User: The target is a DUF1642 domain-containing protein from Bacilli, possibly a single domain of it: MNKEMISEELLKDYYEIFSDSAKIKDFSSYYKALVQIIKKYPLEFNNEVRDEWGLNELIIIDENEYIVDKPDLCLSMERKRLVRKYEDIDTLAMAIRDTLWDMVTIYSGKNCPLTPNDELRYIKIVYKDSSNKILLECAECGWTEDIDGDEYTGPIGKVFPVREGEVEKYIK

The starting design is a 69-residue minibinder: MLSLLRENAKEIVESADKALEETGDAYQAKQEMSKVLLSLAKDEEESEYALSLIREFREKHGSAFNKPQ

The predicted pose of the binder on its target:
Amino acid sequence: MNKEMISEELLKDYYEIFSDSAKIKDFSSYYKALVQIIKKYPLEFNNEVRDEWGLNELIIIDENEYIVDKPDLCLSMERKRLVRKYEDIDTLAMAIRDTLWDMVTIYSGKNCPLTPNDELRYIKIVYKDSSNKILLECAECGWTEDIDGDEYTGPIGKVFPVREGEVEKYIK
Amino acid sequence: MLSLLRENAKEIVESADKALEETGDAYQAKQEMSKVLLSLAKDEEESEYALSLIREFREKHGSAFNKPQ
């Protein structure tokens, strides 16, 4: 059960990230600032909130293993998502989760067969026996296929970002 | 003749809600719902309508997309 608490101090620090005076202009700097907010406010971003929104896996990322350098256009879209009114911690956590995902997403170069303007991203799913599988997924519509291009219709469950080293063999 | 997508949209979304409730797998429920909705879309306008329903489903069940099965 997640708390509906956002302190005025948290919100002030959060909105400062997007101010002109903050001088943050690239995804790596936004990533670090968002992670710092989560760590600075552990009462709001407690264990239950971090588990519920999958933040724990997203805040320990090694930049050398992920592609975080995004075009400026992507930054303007993420600002629209992030600069809005928040009344509870869950809504804020969801916005941060989605933004951190965008920063670590590796795209395959293949277009979605159902919505061709969208590019498929690599995702990792983890089965109950702790084995994993790497799939291609359309973030918009949810079309999912294996690396051979065959539709995937099995259980998905929780979805994790992939590291560059996990997919290098598919792009070689 | 009425659009098959618009005629069936409510039932398809409700079926996805029920599937999520029964399995706990939000991504799979979204995937199956999206496949049905988009297969019924006749043109770009209907595809955008289907995508709006898919976005609503994700927003309604937002936290479920990070829970293990």

Where does it sit on the target?

Model: The structures and binding effects described here all come from computation rather than measurement. The binder's helix 2 lies along target residues A139 to G142 and E151 to V159, often hydrogen bonding to their backbone. Helix 3 reaches the target's E140 and a helical patch that includes E52, W53, R97 and D98. The site is rich in acidic side chains.

User: What does Y27R do?

Model: Predicted affinity is much higher. In helix 2, the tyrosine rests against the target's I156 and V159. Arginine keeps that packing and adds a salt bridge to E137 and a hydrogen bond to the G157 backbone, which apparently outweigh having the target's positive R121 nearby. The binder's K30 and N66 also gain hydrogen bonds to the target backbone. This candidate becomes the best design so far.

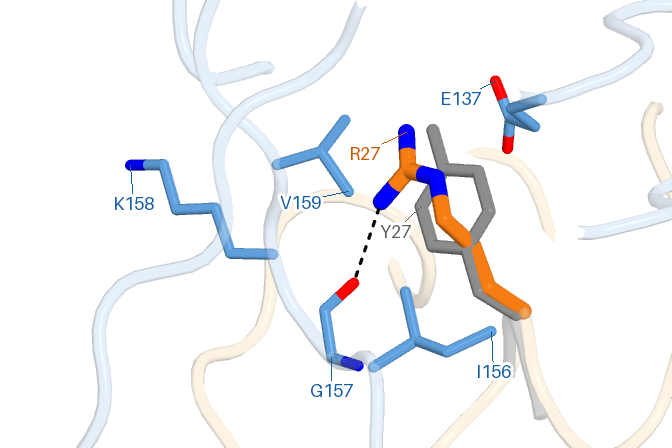
Y27R near target E137, I156, G157 and V159, with the old side chain gray, the new one orange and target residues blue. In every panel, a dashed line is a polar contact in that particular model; the description keeps to bonds found in a majority of the models.

User: And adding Q31R+R58Y?

Model: The pair gives higher predicted affinity. At position 31 in helix 2, arginine trades a hydrogen bond to the target's Y152 backbone for bonds to the T153 and G154 backbone, which binder Q28 gives up. In helix 3, R58 pairs with target D98 but sits near the like-charged R97. Tyrosine hydrogen bonds to both and lies against M94. Relief of repulsion may help, though this candidate doesn't separate the edits. Both carry forward.

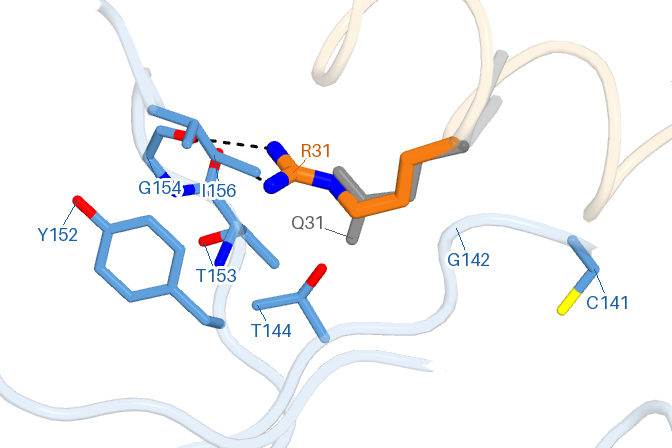
Q31R with target G142, Y152, T153, G154 and I156.

User: How does D25T+G62A fare?

Model: Much lower in predicted affinity, so it is dropped. The binder's loop residue D25 hydrogen bonds to the backbone of target I156 and G157, while G62 in helix 3 bonds through its own backbone to target R97. The candidate cannot be placed reliably on the target, so its contacts are unknown, and either edit could be responsible.

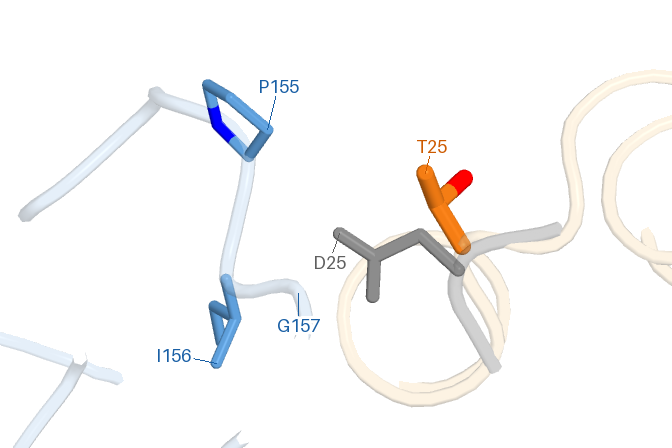
D25T laid onto the earlier design's pose, beside target P155, I156 and G157.

User: What about R31M+E59Q?

Model: Predicted affinity is higher. Methionine gives up arginine's hydrogen bonds and settles against target G142, W143, T144 and E151, a surface that seems to suit a flexible nonpolar chain. In helix 3, E59 only grazes target M94, whereas glutamine packs against it and removes a negative charge near an acidic site. The gain comes even though binder D25 loses its hydrogen bonds to the target. Neither edit can be credited alone, and both join the best design so far.

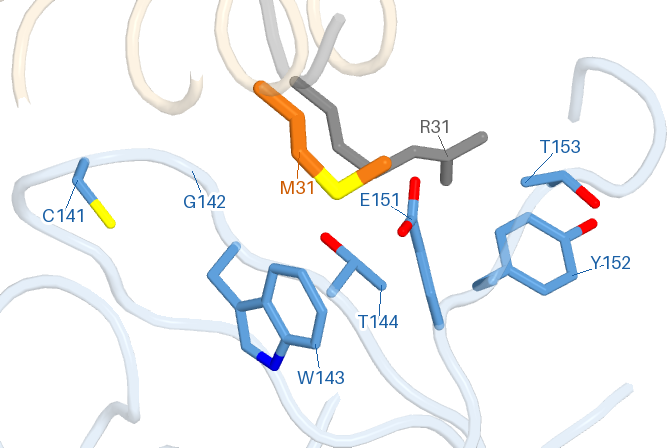
R31M among target G142, W143, T144, E151 and T153.

User: What happens with R27D+S63T?

Model: Predicted affinity falls far below that of the best design so far, and no dependable binding arrangement emerges. Aspartate would put a negative charge where arginine pairs with target E137. Threonine would add a branch where S63, in helix 3, hydrogen bonds to target E52 and touches W53. Repulsion and crowding are both plausible, and neither edit stays.

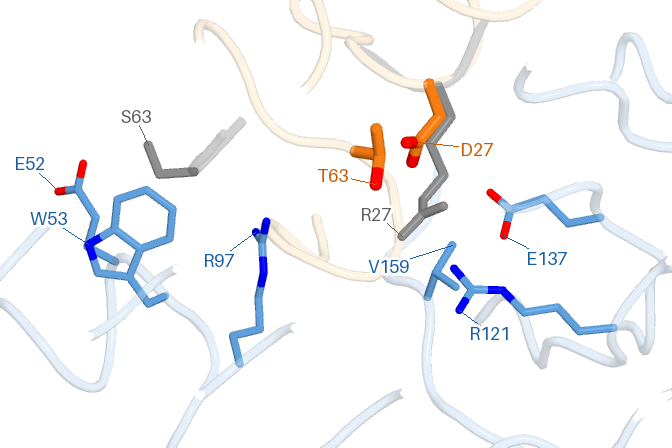
R27D+S63T laid onto the earlier design's pose, with target E52, W53, R121 and E137.

User: And Q59W by itself?

Model: Predicted affinity is essentially unchanged. Tryptophan leans on target M94 just as glutamine does. Elsewhere, binder D25 regains its hydrogen bonds while binder P68 loses touch with target K158. The large ring seems to offer no net benefit, so Q59 stays.

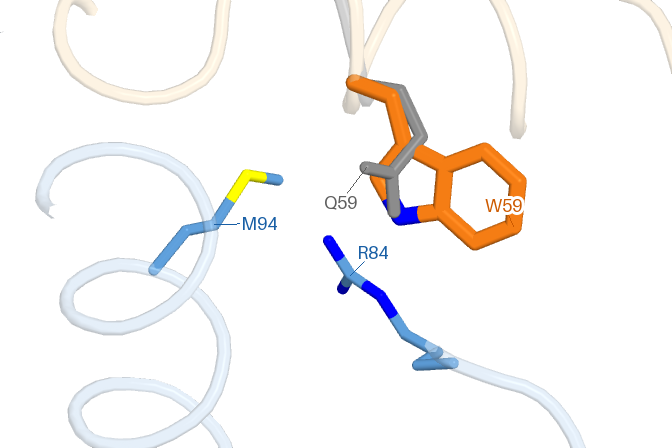
Q59W beside target R84 and M94.

User: How about R27P+N66H?

Model: This candidate has lower predicted affinity and is set aside. Proline makes no lasting target contact, forfeiting the E137 salt bridge, and may strain helix 2. In helix 3, N66 hydrogen bonds to target R97 and the E52 backbone. Histidine lies against R97 and W101 without those bonds, so both edits remove polar interactions.

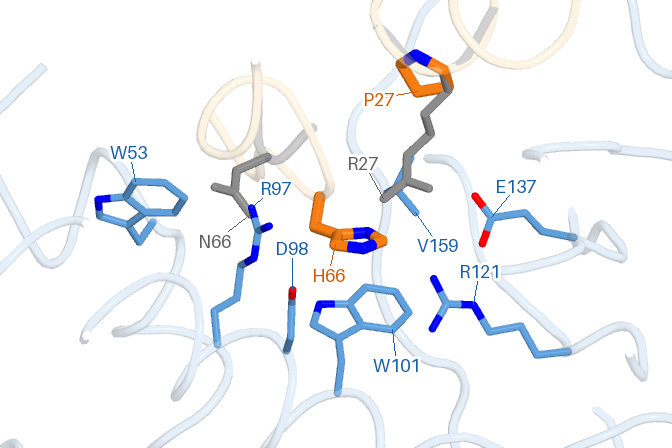
R27P+N66H with target R97, W101, E137 and V159.

User: What does Y58M do?

Model: It lowers predicted affinity. Tyrosine packs against target M94 and D98 and hydrogen bonds to R97 and D98, while methionine merely brushes M94, A139 and E140. As a lone edit, this suggests that the ring and its hydroxyl supply a fit that a flexible nonpolar chain cannot. Y58 is retained.

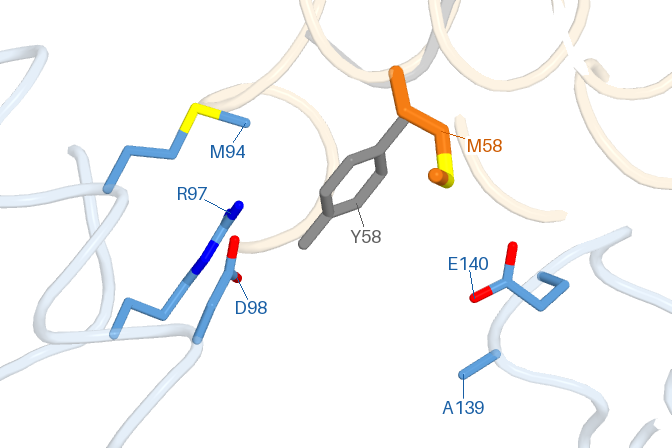
Y58M among target M94, R97, D98, A139 and E140.

User: And G62F+N66S?

Model: Predicted affinity is much lower. Phenylalanine reaches target W53 and M94, but position 62 loses its backbone hydrogen bond to R97. Serine touches target E52 and W53 without asparagine's hydrogen bonds. The binder's Y58 and Q59 lose some packing too, perhaps because the ring disturbs how helix 3 sits. Neither edit is kept.

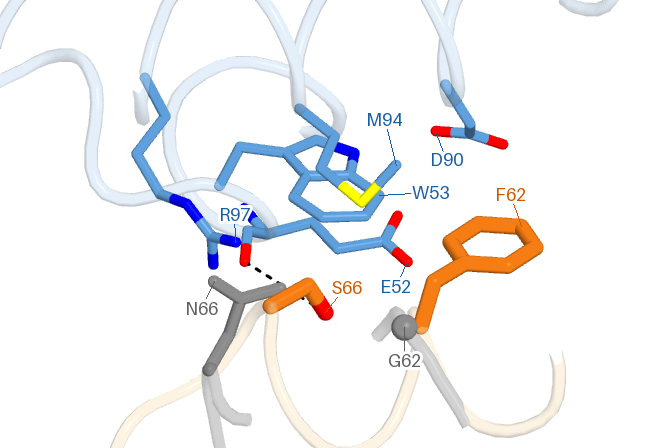
G62F+N66S with the old binder laid onto the new pose, near target E52, W53, M94 and R97.

User: What comes of G62I+P68F?

Model: A much lower predicted affinity, so the pair is discarded. Isoleucine only skims target R97 and loses the backbone bond to it, while binder Y58 loses its M94 packing and D98 hydrogen bond. In the binder's tail, phenylalanine contacts target K158 as proline does. A branched side chain at 62 may hold helix 3 away from the surface.

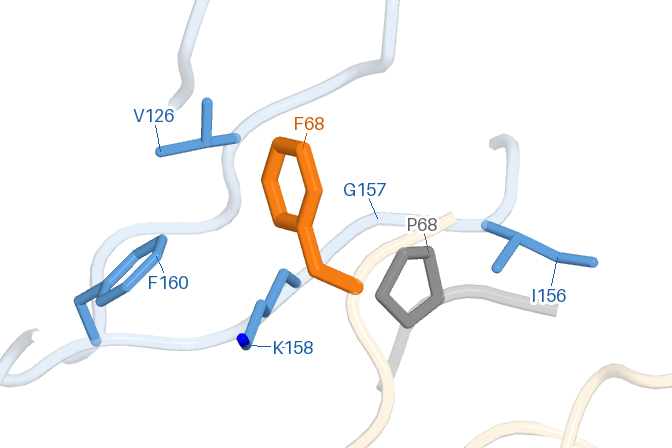
P68F near target V126, K158 and F160.

User: What about M31A alone?

Model: Predicted affinity drops sharply, and the binder's placement becomes uncertain. Alanine favors helices, but is probably too short to cover target G142, W143, T144 and E151 as methionine does. That points to M31 as an anchor, and it stays.

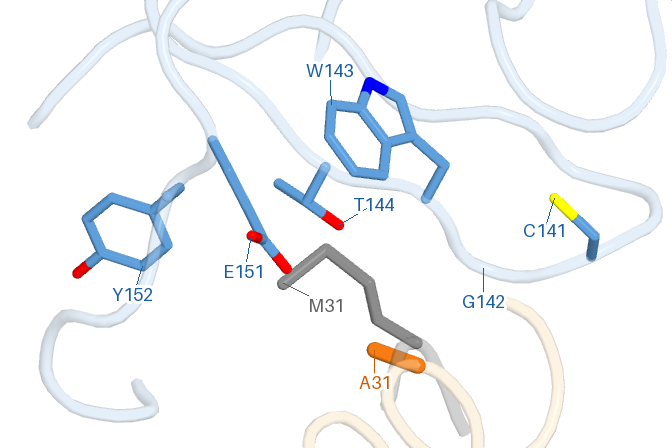
M31A with target G142, W143, T144 and E151.

User: How does A29V+N66F do?

Model: Its predicted affinity is much lower, and it is not adopted. Position 29 in helix 2 has no persistent target contact with either side chain, so contacts cannot explain any effect there. F66 lies against target W53, R97 and W101 but loses asparagine's hydrogen bonds, which aromatic packing may not make up for.

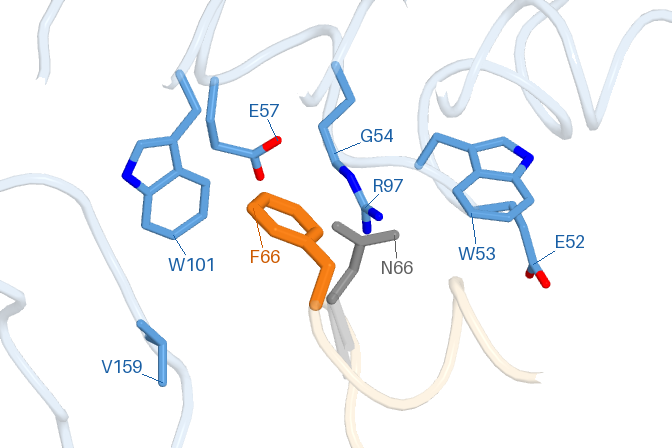
N66F among target E52, W53, R97 and W101.

User: And R27A+K35L?

Model: Much lower predicted affinity, with no trustworthy model of the complex. In helix 2, R27 forms a salt bridge with target E137, and K35 with target E151. Neither replacement can pair with an acid, which likely matters, though each edit's share is unknown. Both charged residues stay.

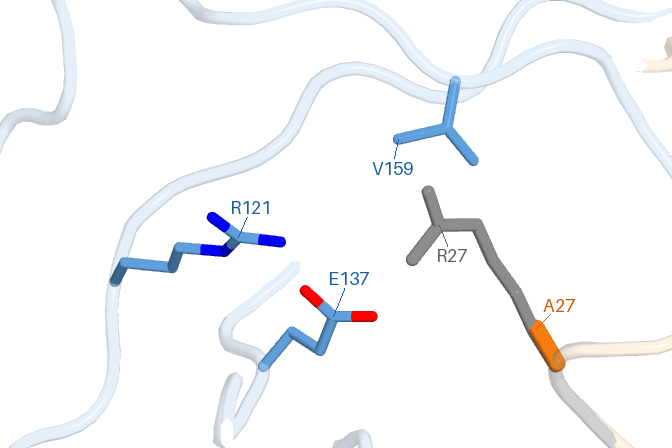
R27A laid onto the earlier design's pose, near target R121, E137 and V159.

User: What does G62A+P68F give?

Model: Predicted affinity is lower than for the best design so far. Alanine keeps the backbone bond to target R97 and adds packing against W53 and M94, while F68 touches target G157 as well as K158. These contacts don't explain the loss. It is milder than with G62I+P68F, suggesting that position 62 tolerates alanine better than isoleucine. Neither edit carries forward.

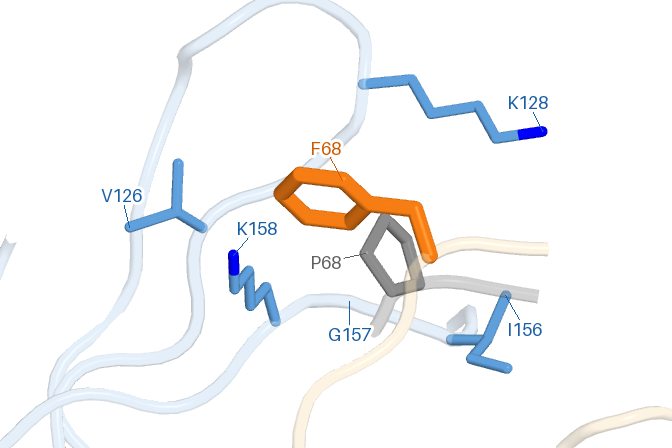
P68F beside target V126, K128, G157 and K158.

User: How about Q28F+E32P?

Model: Predicted affinity comes out far lower, without a well-defined position for the binder. In helix 2, Q28 makes only glancing contact with target Y152 and T153, and E32 sits near the like-charged target E151. Removing that charge could be useful, but proline lacks the backbone NH that a helix needs and may distort this one. The phenylalanine could also contribute. Both are dropped.

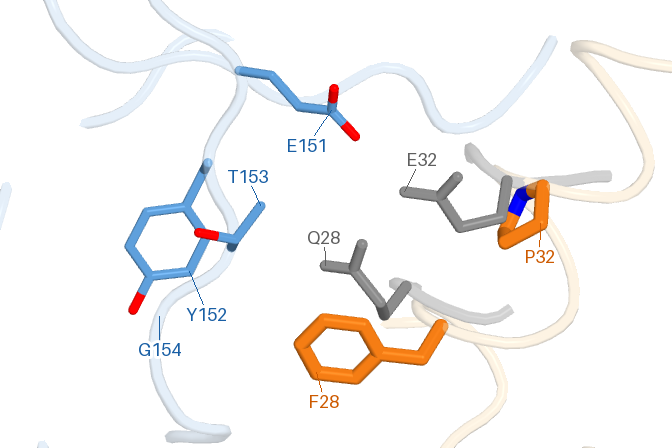
Q28F+E32P near target E151, Y152 and T153.

User: And R27F+Q59K?

Model: The candidate is much lower in predicted affinity and is rejected. Phenylalanine keeps contact with target V159 but cannot form the E137 salt bridge, and lysine hardly meets M94, where glutamine packs. The binder also shifts, and its M31 loses contact with target E151. The result fits a preference for arginine at 27, though K59 may share the cost.

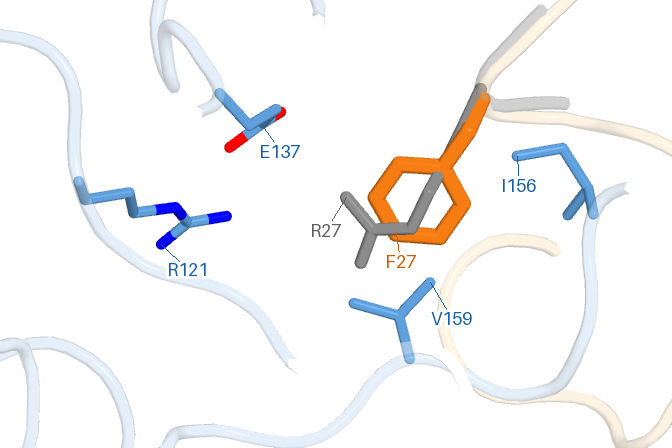
R27F with target R121, E137, I156 and V159.

User: What happens with R27Y+K30L?

Model: Predicted affinity is far lower, and the binding geometry is unresolved. R27Y reverses the earlier favorable edit, removing the partner of target E137. K30 in helix 2 hydrogen bonds to the backbone of target A139 and E140, which a leucine side chain cannot do. Its own cost isn't isolated, and neither edit is kept.

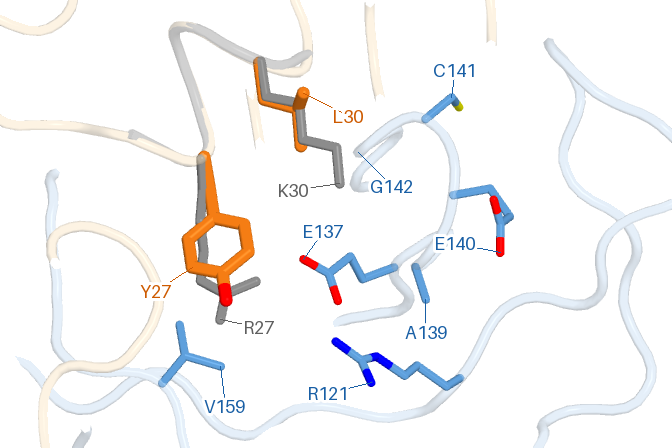
R27Y+K30L laid onto the earlier design's pose, with target E137, A139, E140 and V159.

User: And M31S+N66I?

Model: This pair lowers predicted affinity greatly and leaves no reliable placement. Serine is small and polar where methionine covers the target around W143, and isoleucine lacks the amide that lets N66 bond to target E52 and R97. Both losses plausibly contribute, and the best design so far stands.

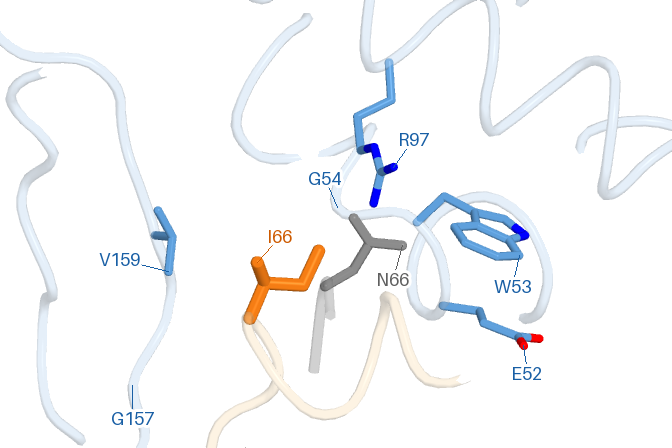
N66I among target E52, W53, G54 and R97.

User: Which design is best overall?

Model: The one carrying Y27R+Q31M+R58Y+E59Q, with a confidently modelled interface and much higher predicted affinity than the start: MLSLLRENAKEIVESADKALEETGDARQAKMEMSKVLLSLAKDEEESEYALSLIREFYQKHGSAFNKPQ

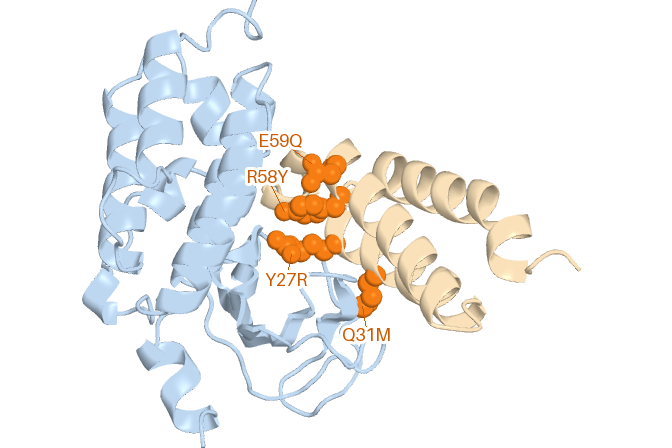
The whole final complex, with the target pale blue, the binder pale orange and side chains that differ from the start as orange spheres.

User: What does this target want from a binder?

Model: On helix 2, the predictions favor arginine at 27 to reach target E137, and a long nonpolar methionine at 31 to cover G142 through T144. On helix 3, they favor tyrosine at 58, combining packing against target M94 with hydrogen bonds to R97 and D98. Single edits support each of these choices.

Paired edits suggest, less directly, keeping the binder's lysines at 30 and 35, a tiny glycine at 62 and a hydrogen-bonding asparagine at 66. Position 59 accepts glutamine or tryptophan about equally. The binder's S34, L38, R55 and K67 also contact the target, but no candidate tests them.

The predictions disfavor candidates that remove the positive charge at 27, shorten 31, add bulk at 62, put proline in helix 2, or trade the hydrogen bonds around target R97 for packing alone.